Researcher: The target is the HU family DNA-binding protein HU-nu, from Pseudomonas. Its sequence is: MALTKDQLVAGIAEAIDAPKTTARKALEQLGQIVADQLESGAEITLPGIGKLKVAERPARTGRNPSTGAAIEIAAKKAIKFVPAKVLNDLINKGL
The binder is an 82-residue minibinder, and the starting design is: MEKRLRRLVKKNTKKAEKLGKKNGREKEVKIYVKEVEKSTEEIIKAGPKYSDLTKLAIVGLELVILKAIAEGNAAAVLALFS

Backbone model:
């Protein structure tokens, strides 16, 4: 069973002893910081949780061989999450 | 903010240790409590790199993960990797 965003927000609110609105803003601001760091080409490490980085699949231009018209195959940037070793070990060994 | 973060961690780790003991997860909880304590000090040491709200988000996420570990809820932990 996976956590929804709302469940995550509720859990954070309880953990930080704050309203859900504050927890949602905190999570959204963390998301923005992550996005800004990754856009600049930096990796971002969330201590105790893991590291986020961009895995890039470059844009490709294909062609319709009948018309010669360019067909754009969009670049695909995927965010790769590398879990902290302790979490990875707990998930694979003890959970 | 530093005092708040340390207080939140202390409160929630105590709760997680009790819950983990109840659920037979004491070993796993102890392991992650050590990581949470370490990472919280790293976040505090980072100073202005993160806004106060961002620090709350990171610590809050760790504490949610800690609670899921204490409950034996691997699915909740795995959701963060999706």
């Amino acid at each position: 069973m996976a956590l929804t965003k709302d469940q995550l927000v509720a859990g954070i609110a309880e953990a930080i002893d704050a309203p859900k609105t504050t927890a949602r803003k905190a999570l959204e601001q963390l998301g923005q910081i992550v996005a800004d760091q990754l856009e600049s080409g930096a990796e971002i490490t969330l201590p105790g949780i893991g590291k986020l980085k961009v895995a890039e699949r470059p844009a490709r231009t294909g062609r319709n061989p009948s018309t010669g018209a360019a067909i754009e195959i969009a670049a695909k940037k995927a965010i790769k999450f590398v879990p902290a070793k302790v979490l990875n070990d707990l998930i694979n060994k003890g959970l | 903010m530093e005092k708040r973060l340390r207080r939140l961690v202390k409160k929630n780790t105590k709760k997680a240790e009790k819950l983990g003991k109840k659920n037979g997860r004491e070993k796993e909880v102890k392991i992650y409590v050590k990581e949470v304590e370490k990472s919280t000090e790293e976040i505090i040491k980072a100073g202005p790199k993160y806004s106060d709200l961002t620090k709350l988000a990171i610590v809050g996420l760790e504490l949610v993960i800690l609670k899921a570990i204490a409950e034996g809820n691997a699915a909740a932990v795995l959701a963060l990797f999706s």
Every structure and every effect on binding discussed here is computed from models, not measured. The first candidate makes two swaps in helix 3, p.Leu53Tyr and p.Val64Ala. How does it fare?

Modeller: It is a poorer predicted binder than the starting design, which stays as the current lead. Binder Tyr53 touches the same target residues as Leu53 did: Lys25, Ala26 and Gln29. Val64 lies against target Gly11 and Ile12, while Ala64 reaches only Gly11, probably because it is smaller. Two hydrogen bonds also vanish, from binder Arg4 to the backbone of target Ile16 and from binder Ser51 to target Gln29. The swaps come together, so neither can be blamed alone.

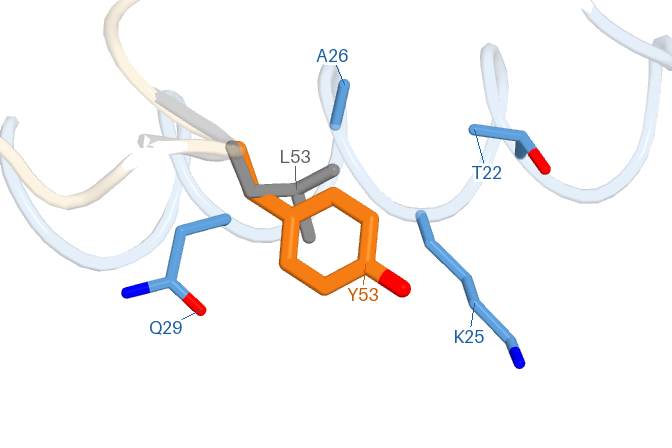
Close-up of p.Leu53Tyr, with the old side chain in gray, the new one in orange and target residues Thr22, Lys25, Ala26 and Gln29 in blue. These views use one predicted model apiece and draw its polar contacts as dashes; a bond that most other predictions lack is treated as absent in the text.

Researcher: Next is a single swap in helix 2, p.Ser39Ala. What does removing that hydroxyl do?

Modeller: Very little: this candidate is about as good a predicted binder as the current lead, which stays in place. Ser39 rests against target Pro47, and Ala39 does the same. In this model the serine makes no hydrogen bond to the target, so there is no polar contact to lose, which likely explains the small effect.

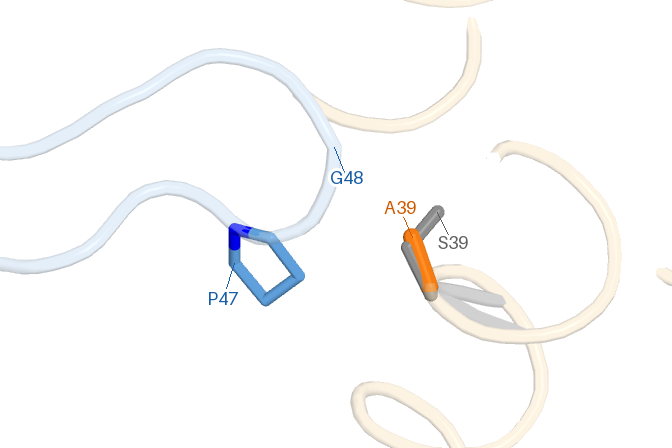
Close-up of p.Ser39Ala near target residues Pro47 and Gly48.

Researcher: Now helix 1, with p.Leu8Val, a trim from one greasy side chain to a shorter one. Does it matter?

Modeller: Not noticeably. The candidate is on a par with the current lead as a predicted binder, and the swap is not kept. Leu8 touches target Ile16 and Asp17; Val8 keeps only Ile16, as its smaller size might suggest. Elsewhere, binder Arg4 gains a hydrogen bond to the backbone of target Asp17, and binder Ile69 picks up a contact with target Leu95.

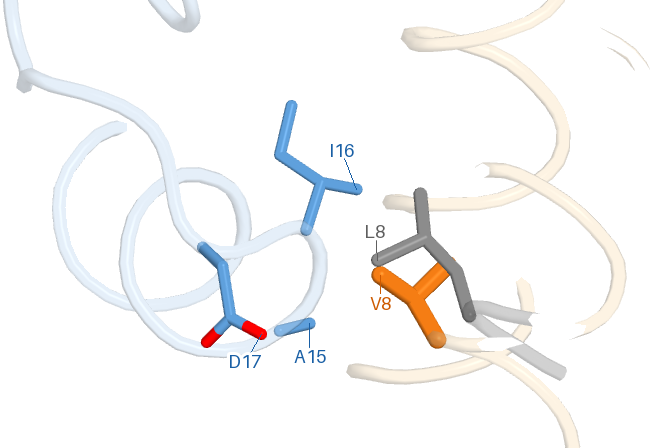
Close-up of p.Leu8Val near target residues Ala15, Ile16 and Asp17.

Researcher: The following candidate pairs p.Arg4Tyr in helix 1 with p.Phe81Tyr in helix 4, close to the end of the chain. What is the result?

Modeller: A poorer predicted binder, so the current lead still stands. Tyr4 keeps the hydrogen bond that Arg4 makes to the backbone of target Ile16. Binder Phe81 sits among the target's own Phe81, Pro83, Leu87 and Ile91; Tyr81 holds all of these but Leu87. The tyrosine's added hydroxyl may suit such greasy surroundings less well, though the pairing leaves the share of each swap open.

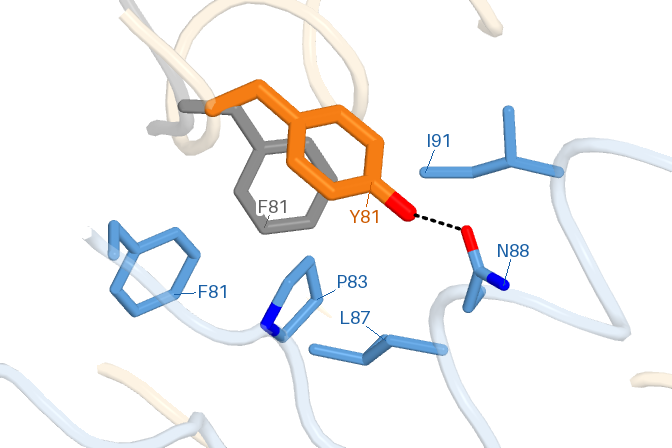
Close-up of p.Phe81Tyr near target residues Phe81, Pro83, Leu87, Asn88 and Ile91.

Researcher: Back to helix 3 for a double candidate, p.Ile58Leu with p.Ile65Thr. One keeps the side chain greasy and the other makes it more polar. Where does that land?

Modeller: It is a better predicted binder, and both swaps carry forward into the current lead. Leu58 covers the same target residues as Ile58, Leu30 and Leu46. Thr65 keeps target Leu87 but gives up Ile49. Around them, binder Ser39 now hydrogen-bonds to the backbone of target Gly48, and binder Tyr32 leans on that glycine while letting go of Leu87. With contacts both won and lost, the model doesn't clearly explain the gain, nor which swap brings it.

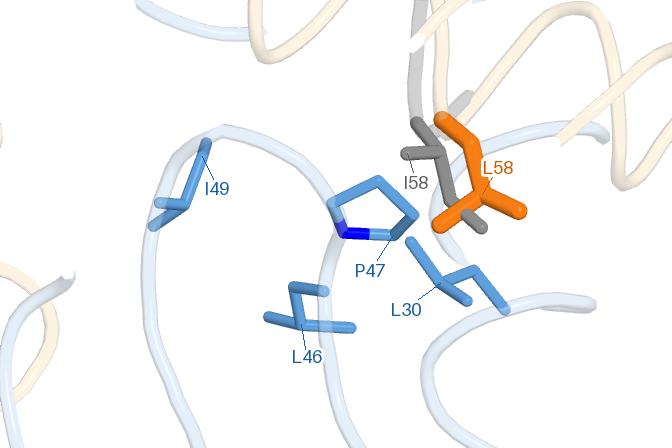
Close-up of p.Ile58Leu near target residues Leu30, Leu46, Pro47 and Ile49.

Researcher: On that new background, position 64 in helix 3 comes up again, this time alone and with a large aromatic: p.Val64Tyr. What happens?

Modeller: This one is a poorer predicted binder, and the current lead keeps its valine. Val64 nestles against target Gly11 and Ile12. Tyr64 still meets Gly11 and adds Leu3 and Leu8, but loses Ile12. The hydrogen bond from binder Arg4 to the backbone of target Ile16 goes too. Tyrosine is much bulkier than valine, so a plausible reading is that it doesn't fit well here, even though it finds new neighbours.

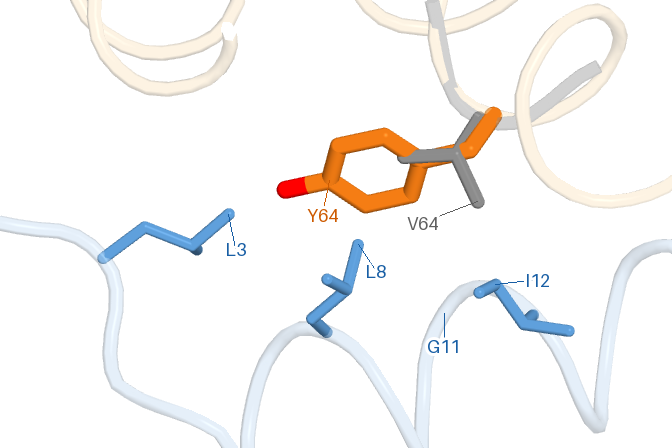
Close-up of p.Val64Tyr near target residues Leu3, Leu8, Gly11 and Ile12.

Researcher: Helix 4 is next, with p.Ala75Glu and p.Leu80Ile together. How does the pair do?

Modeller: The candidate is a better predicted binder, and both swaps join the current lead. Ala75 makes only a marginal contact with target Ile91, whereas the longer Glu75 rests against it properly. Ile80 keeps the contacts of Leu80 with target Leu3 and Leu8. Between them, binder Ala76 gains a backbone-to-backbone hydrogen bond with target Leu3. The extra contact may help, but the two swaps can't be separated.

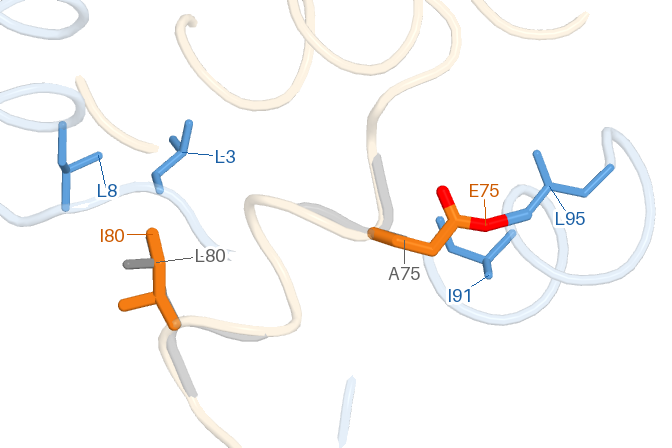
Close-up of p.Leu80Ile and p.Ala75Glu near target residues Leu3, Leu8, Ile91 and Leu95.

Researcher: Then helix 2, with p.Glu28Gly, which strips off a whole charged side chain. What is the effect?

Modeller: A better predicted binder again, so Gly28 enters the current lead. Glu28 lies against target Leu90; Gly28 only grazes Leu90 and Leu95. The one clear addition is a contact between the neighbouring binder Lys27 and target Leu95. Removing a charge from beside a greasy leucine could be part of the reason, but the contacts alone would not have foretold a gain.

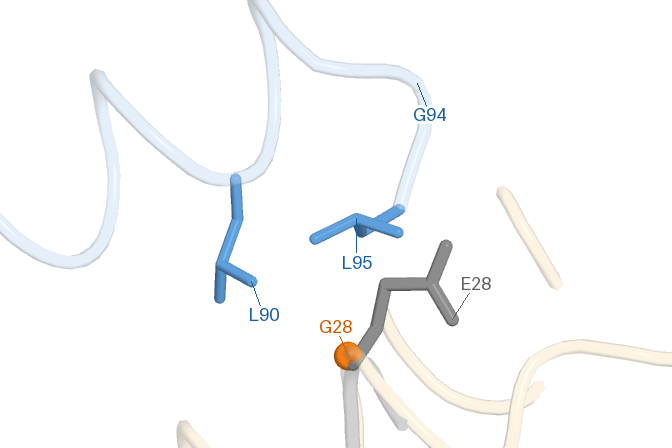
Close-up of p.Glu28Gly near target residues Leu90, Gly94 and Leu95.

Researcher: The next candidate joins p.Arg25Lys in helix 2 to p.Leu78Phe in helix 4. Does a broader ring at 78 pay off?

Modeller: Not in this pairing, which is a poorer predicted binder; the current lead is unchanged. Lys25 retains arginine's hydrogen bond to the backbone of target Gly94 and also touches Leu95. Phe78 spreads from target Phe81 and Ile91 to Pro83 and Leu87 as well. Yet binder Ser39 loses its hydrogen bond to the backbone of Gly48, and binder Ala76 loses its side-chain contact with Leu3. The larger ring may disturb its surroundings, but lysine could equally be at fault.

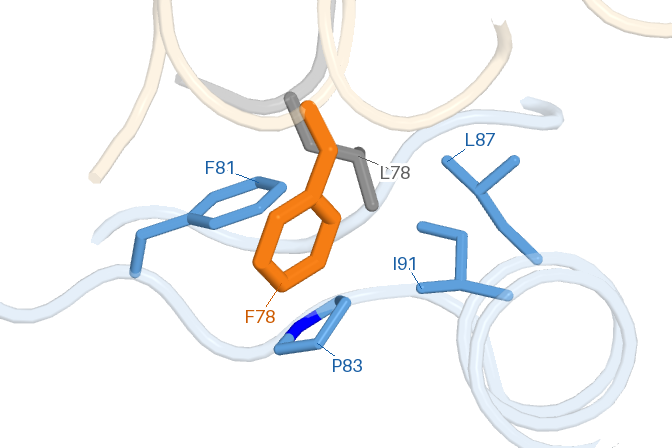
Close-up of p.Leu78Phe near target residues Phe81, Pro83, Leu87 and Ile91.

Researcher: What about filling more space in the middle of helix 3, with p.Ala57Leu?

Modeller: That gives a poorer predicted binder, and Ala57 stays in the current lead. The alanine touches target Ala26 and Leu30. Leu57 keeps both and adds Ile12 and Leu27, so the local count of neighbours rises. Meanwhile binder Asn12 loses its packing against target Ala15, binder Leu53 parts from Gln29, and the hydrogen bond from Ser39 to Gly48 disappears. The likely lesson is one of size: there seems to be room for a small side chain but not a large one.

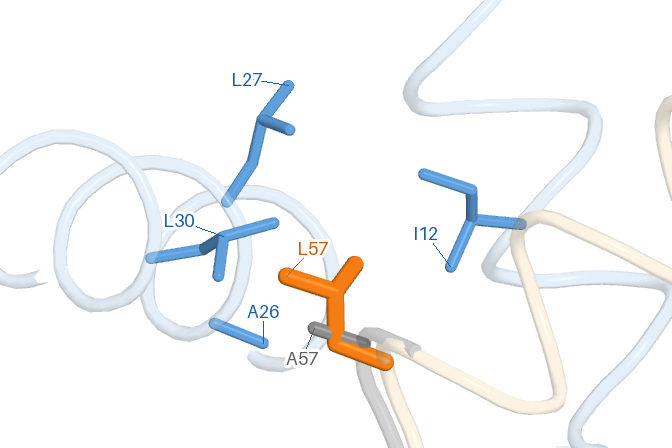
Close-up of p.Ala57Leu near target residues Ile12, Ala26, Leu27 and Leu30.

Researcher: Positions 58 and 65 in helix 3 now change again, with p.Leu58Val and p.Thr65Leu. How does that compare with the current lead?

Modeller: It is a poorer predicted binder, so Leu58 and Thr65 remain. Val58 holds target Leu30 but no longer meets Leu46, consistent with its shorter side chain. Leu65 keeps target Ile49 and drops Leu87, although it is greasier than threonine. Binder Tyr32 also loses its contact with target Gly48. Again, the two effects are tangled together.

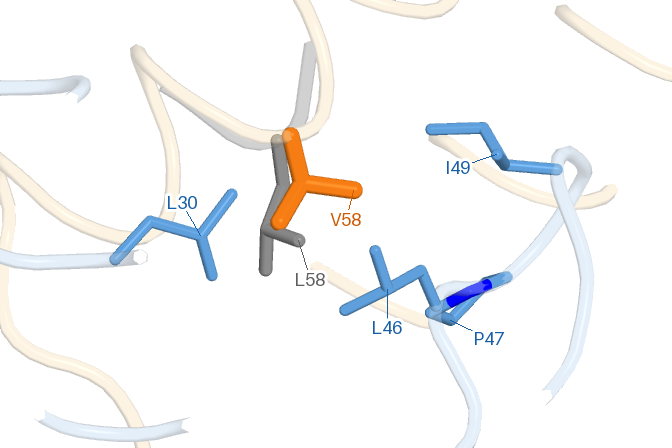
Close-up of p.Leu58Val near target residues Leu30, Leu46, Pro47 and Ile49.

Researcher: Position 8 in helix 1 returns with a very different side chain, p.Leu8Arg. Does a positive charge change the picture?

Modeller: The contacts change, but the candidate is no better or worse a predicted binder than the current lead, which stays. Leu8 lies on target Ile16 and Asp17. Arg8 still does, and adds hydrogen bonds to the backbone of Glu14 and Ala15. Binder Lys15 gains a salt bridge with target Glu14, while binder Lys11 loses its own with target Asp17. These polar gains and losses may roughly cancel.

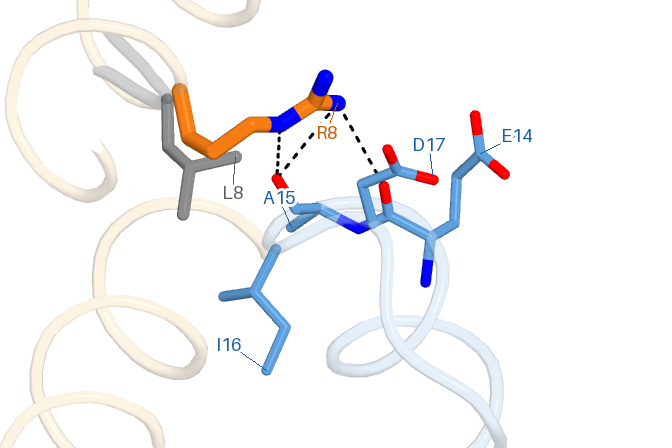
Close-up of p.Leu8Arg near target residues Glu14, Ala15, Ile16 and Asp17.

Researcher: And p.Leu8Val, tried once on the starting design, now on the current lead?

Modeller: The answer is the same as before: an equivalent predicted binder, with no reason to replace the current lead. Val8 again keeps target Ile16 and gives up Asp17, as expected of a shorter side chain. Binder Tyr32 also drops target Leu87 this time, without any visible penalty.

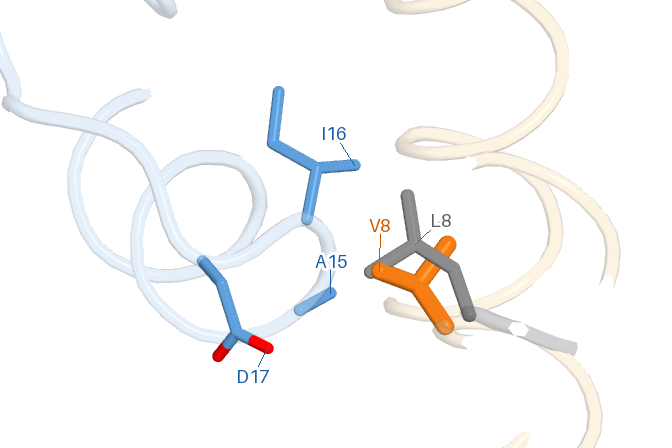
Close-up of p.Leu8Val, on the later background, near target residues Ala15, Ile16 and Asp17.

Researcher: Two gentle swaps come next, p.Ile31Leu in helix 2 and p.Glu75Asp in helix 4. Is either shape or length critical?

Modeller: The pair is a predicted binder much like the current lead, which is kept. Leu31 stays on target Leu90, just as Ile31 does. Asp75, one carbon shorter than glutamate, hardly reaches target Ile91. Binder Ser39 loses its hydrogen bond to the backbone of Gly48, and binder Tyr32 lets go of Leu90, while binder Ile69 gains that leucine. Both swaps are conservative in character, which fits the flat result, though opposing effects could be hidden.

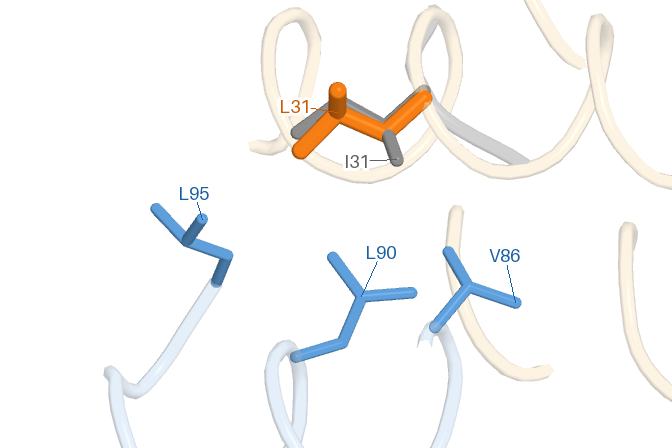
Close-up of p.Ile31Leu near target residues Val86, Leu90 and Leu95.

Researcher: At position 81 in helix 4, the next candidate tries p.Phe81Pro. What does losing the aromatic ring do?

Modeller: It is a far poorer predicted binder, and Phe81 stays in the current lead. Here the phenylalanine sits against target Leu46, Ile49 and Phe81. Pro81 has no lasting contact with the target at all. Binder Thr65 also loses Ile49, and Ser39 its hydrogen bond to Gly48. The missing greasy ring is the simplest explanation.

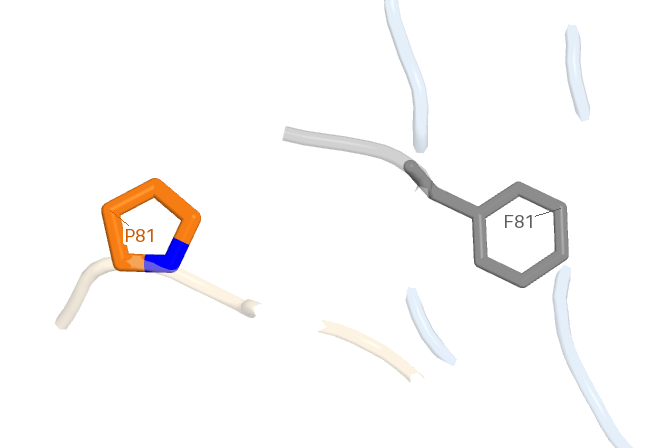
Close-up of p.Phe81Pro, with the old binder laid onto the new pose and no target residue close enough to be drawn.

Researcher: Position 8 in helix 1 also gets a branched option, p.Leu8Ile. Any difference?

Modeller: None to speak of; as a predicted binder it matches the current lead, so Leu8 remains. Ile8 keeps target Ile16 and loses Asp17, the same pattern valine shows. Since the greasy contact survives, the flat outcome is unsurprising.

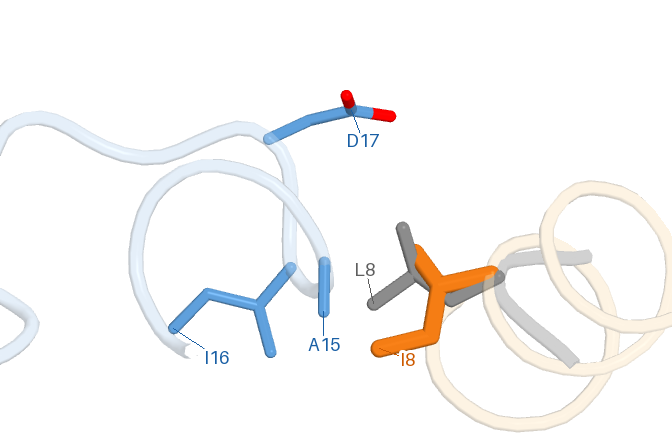
Close-up of p.Leu8Ile near target residues Ala15, Ile16 and Asp17.

Researcher: And in helix 2, p.Gly28Ile puts a greasy side chain where the glycine now is. Does it take advantage of the leucines there?

Modeller: It reaches them, yet it is a poorer predicted binder, and the current lead keeps Gly28. Ile28 lies firmly on target Leu90 and Leu95, which glycine only grazes. In exchange, binder Arg25 loses its hydrogen bond to the backbone of Gly94, Ile31 loses Leu90 and Glu35 loses Gly48. Glutamate was also outranked by glycine here, so bulk itself may be the problem.

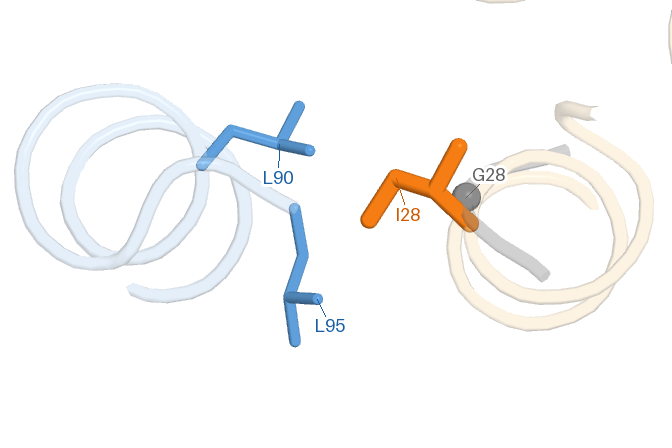
Close-up of p.Gly28Ile near target residues Leu90 and Leu95.

Researcher: Which design stands at the end, then?

Modeller: The best is the current lead with five swaps from the start: p.Glu28Gly, p.Ile58Leu, p.Ile65Thr, p.Ala75Glu and p.Leu80Ile. It is a far better predicted binder than the starting design. Its sequence is: MEKRLRRLVKKNTKKAEKLGKKNGREKGVKIYVKEVEKSTEEIIKAGPKYSDLTKLALVGLELVTLKAIAEGNAEAVLAIFS

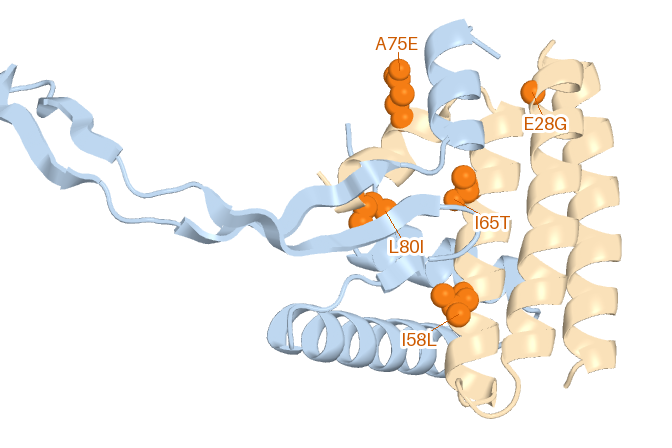
The whole final complex, with the target in pale blue, the binder in pale orange and the side chains that differ from the start as orange spheres.

Researcher: What does this target seem to want from a binder?

Modeller: The predictions favor a greasy core with a few well-placed polar contacts. In helix 3, Leu53, Ala57, Leu58 and Val64 line target residues from Gly11 to Leu46. Position 57 favors a small side chain and 64 a mid-sized one: tyrosine does worse there, and alanine also falls short, though only in a pair. Leucine at 58 and threonine at 65 look favorable, but they were always changed together.

In helix 4, the predictions favor phenylalanine at 81, with proline the swap to avoid most; tyrosine's poorer showing came alongside another change. Glutamate at 75 and isoleucine at 80 arrived as a pair, so their separate worth is unknown. In helix 2, glycine at 28 is preferred to both glutamate and isoleucine, while Tyr32 spans target Gly48 and the greasy stretch from Val86 to Leu90.

The polar contacts around the edge include Lys67 with target Glu14, Lys11 with target Asp17, and Arg25 with the backbone of Gly94. Lys67, Lys11 and Tyr32 were never swapped, so their importance is inferred from contacts alone. Position 8 is forgiving, accepting leucine, valine, isoleucine or arginine about equally. The broader caution is that more contact is not always better: leucine at 57 and isoleucine at 28 both touch more of the target, and both are poorer predicted binders.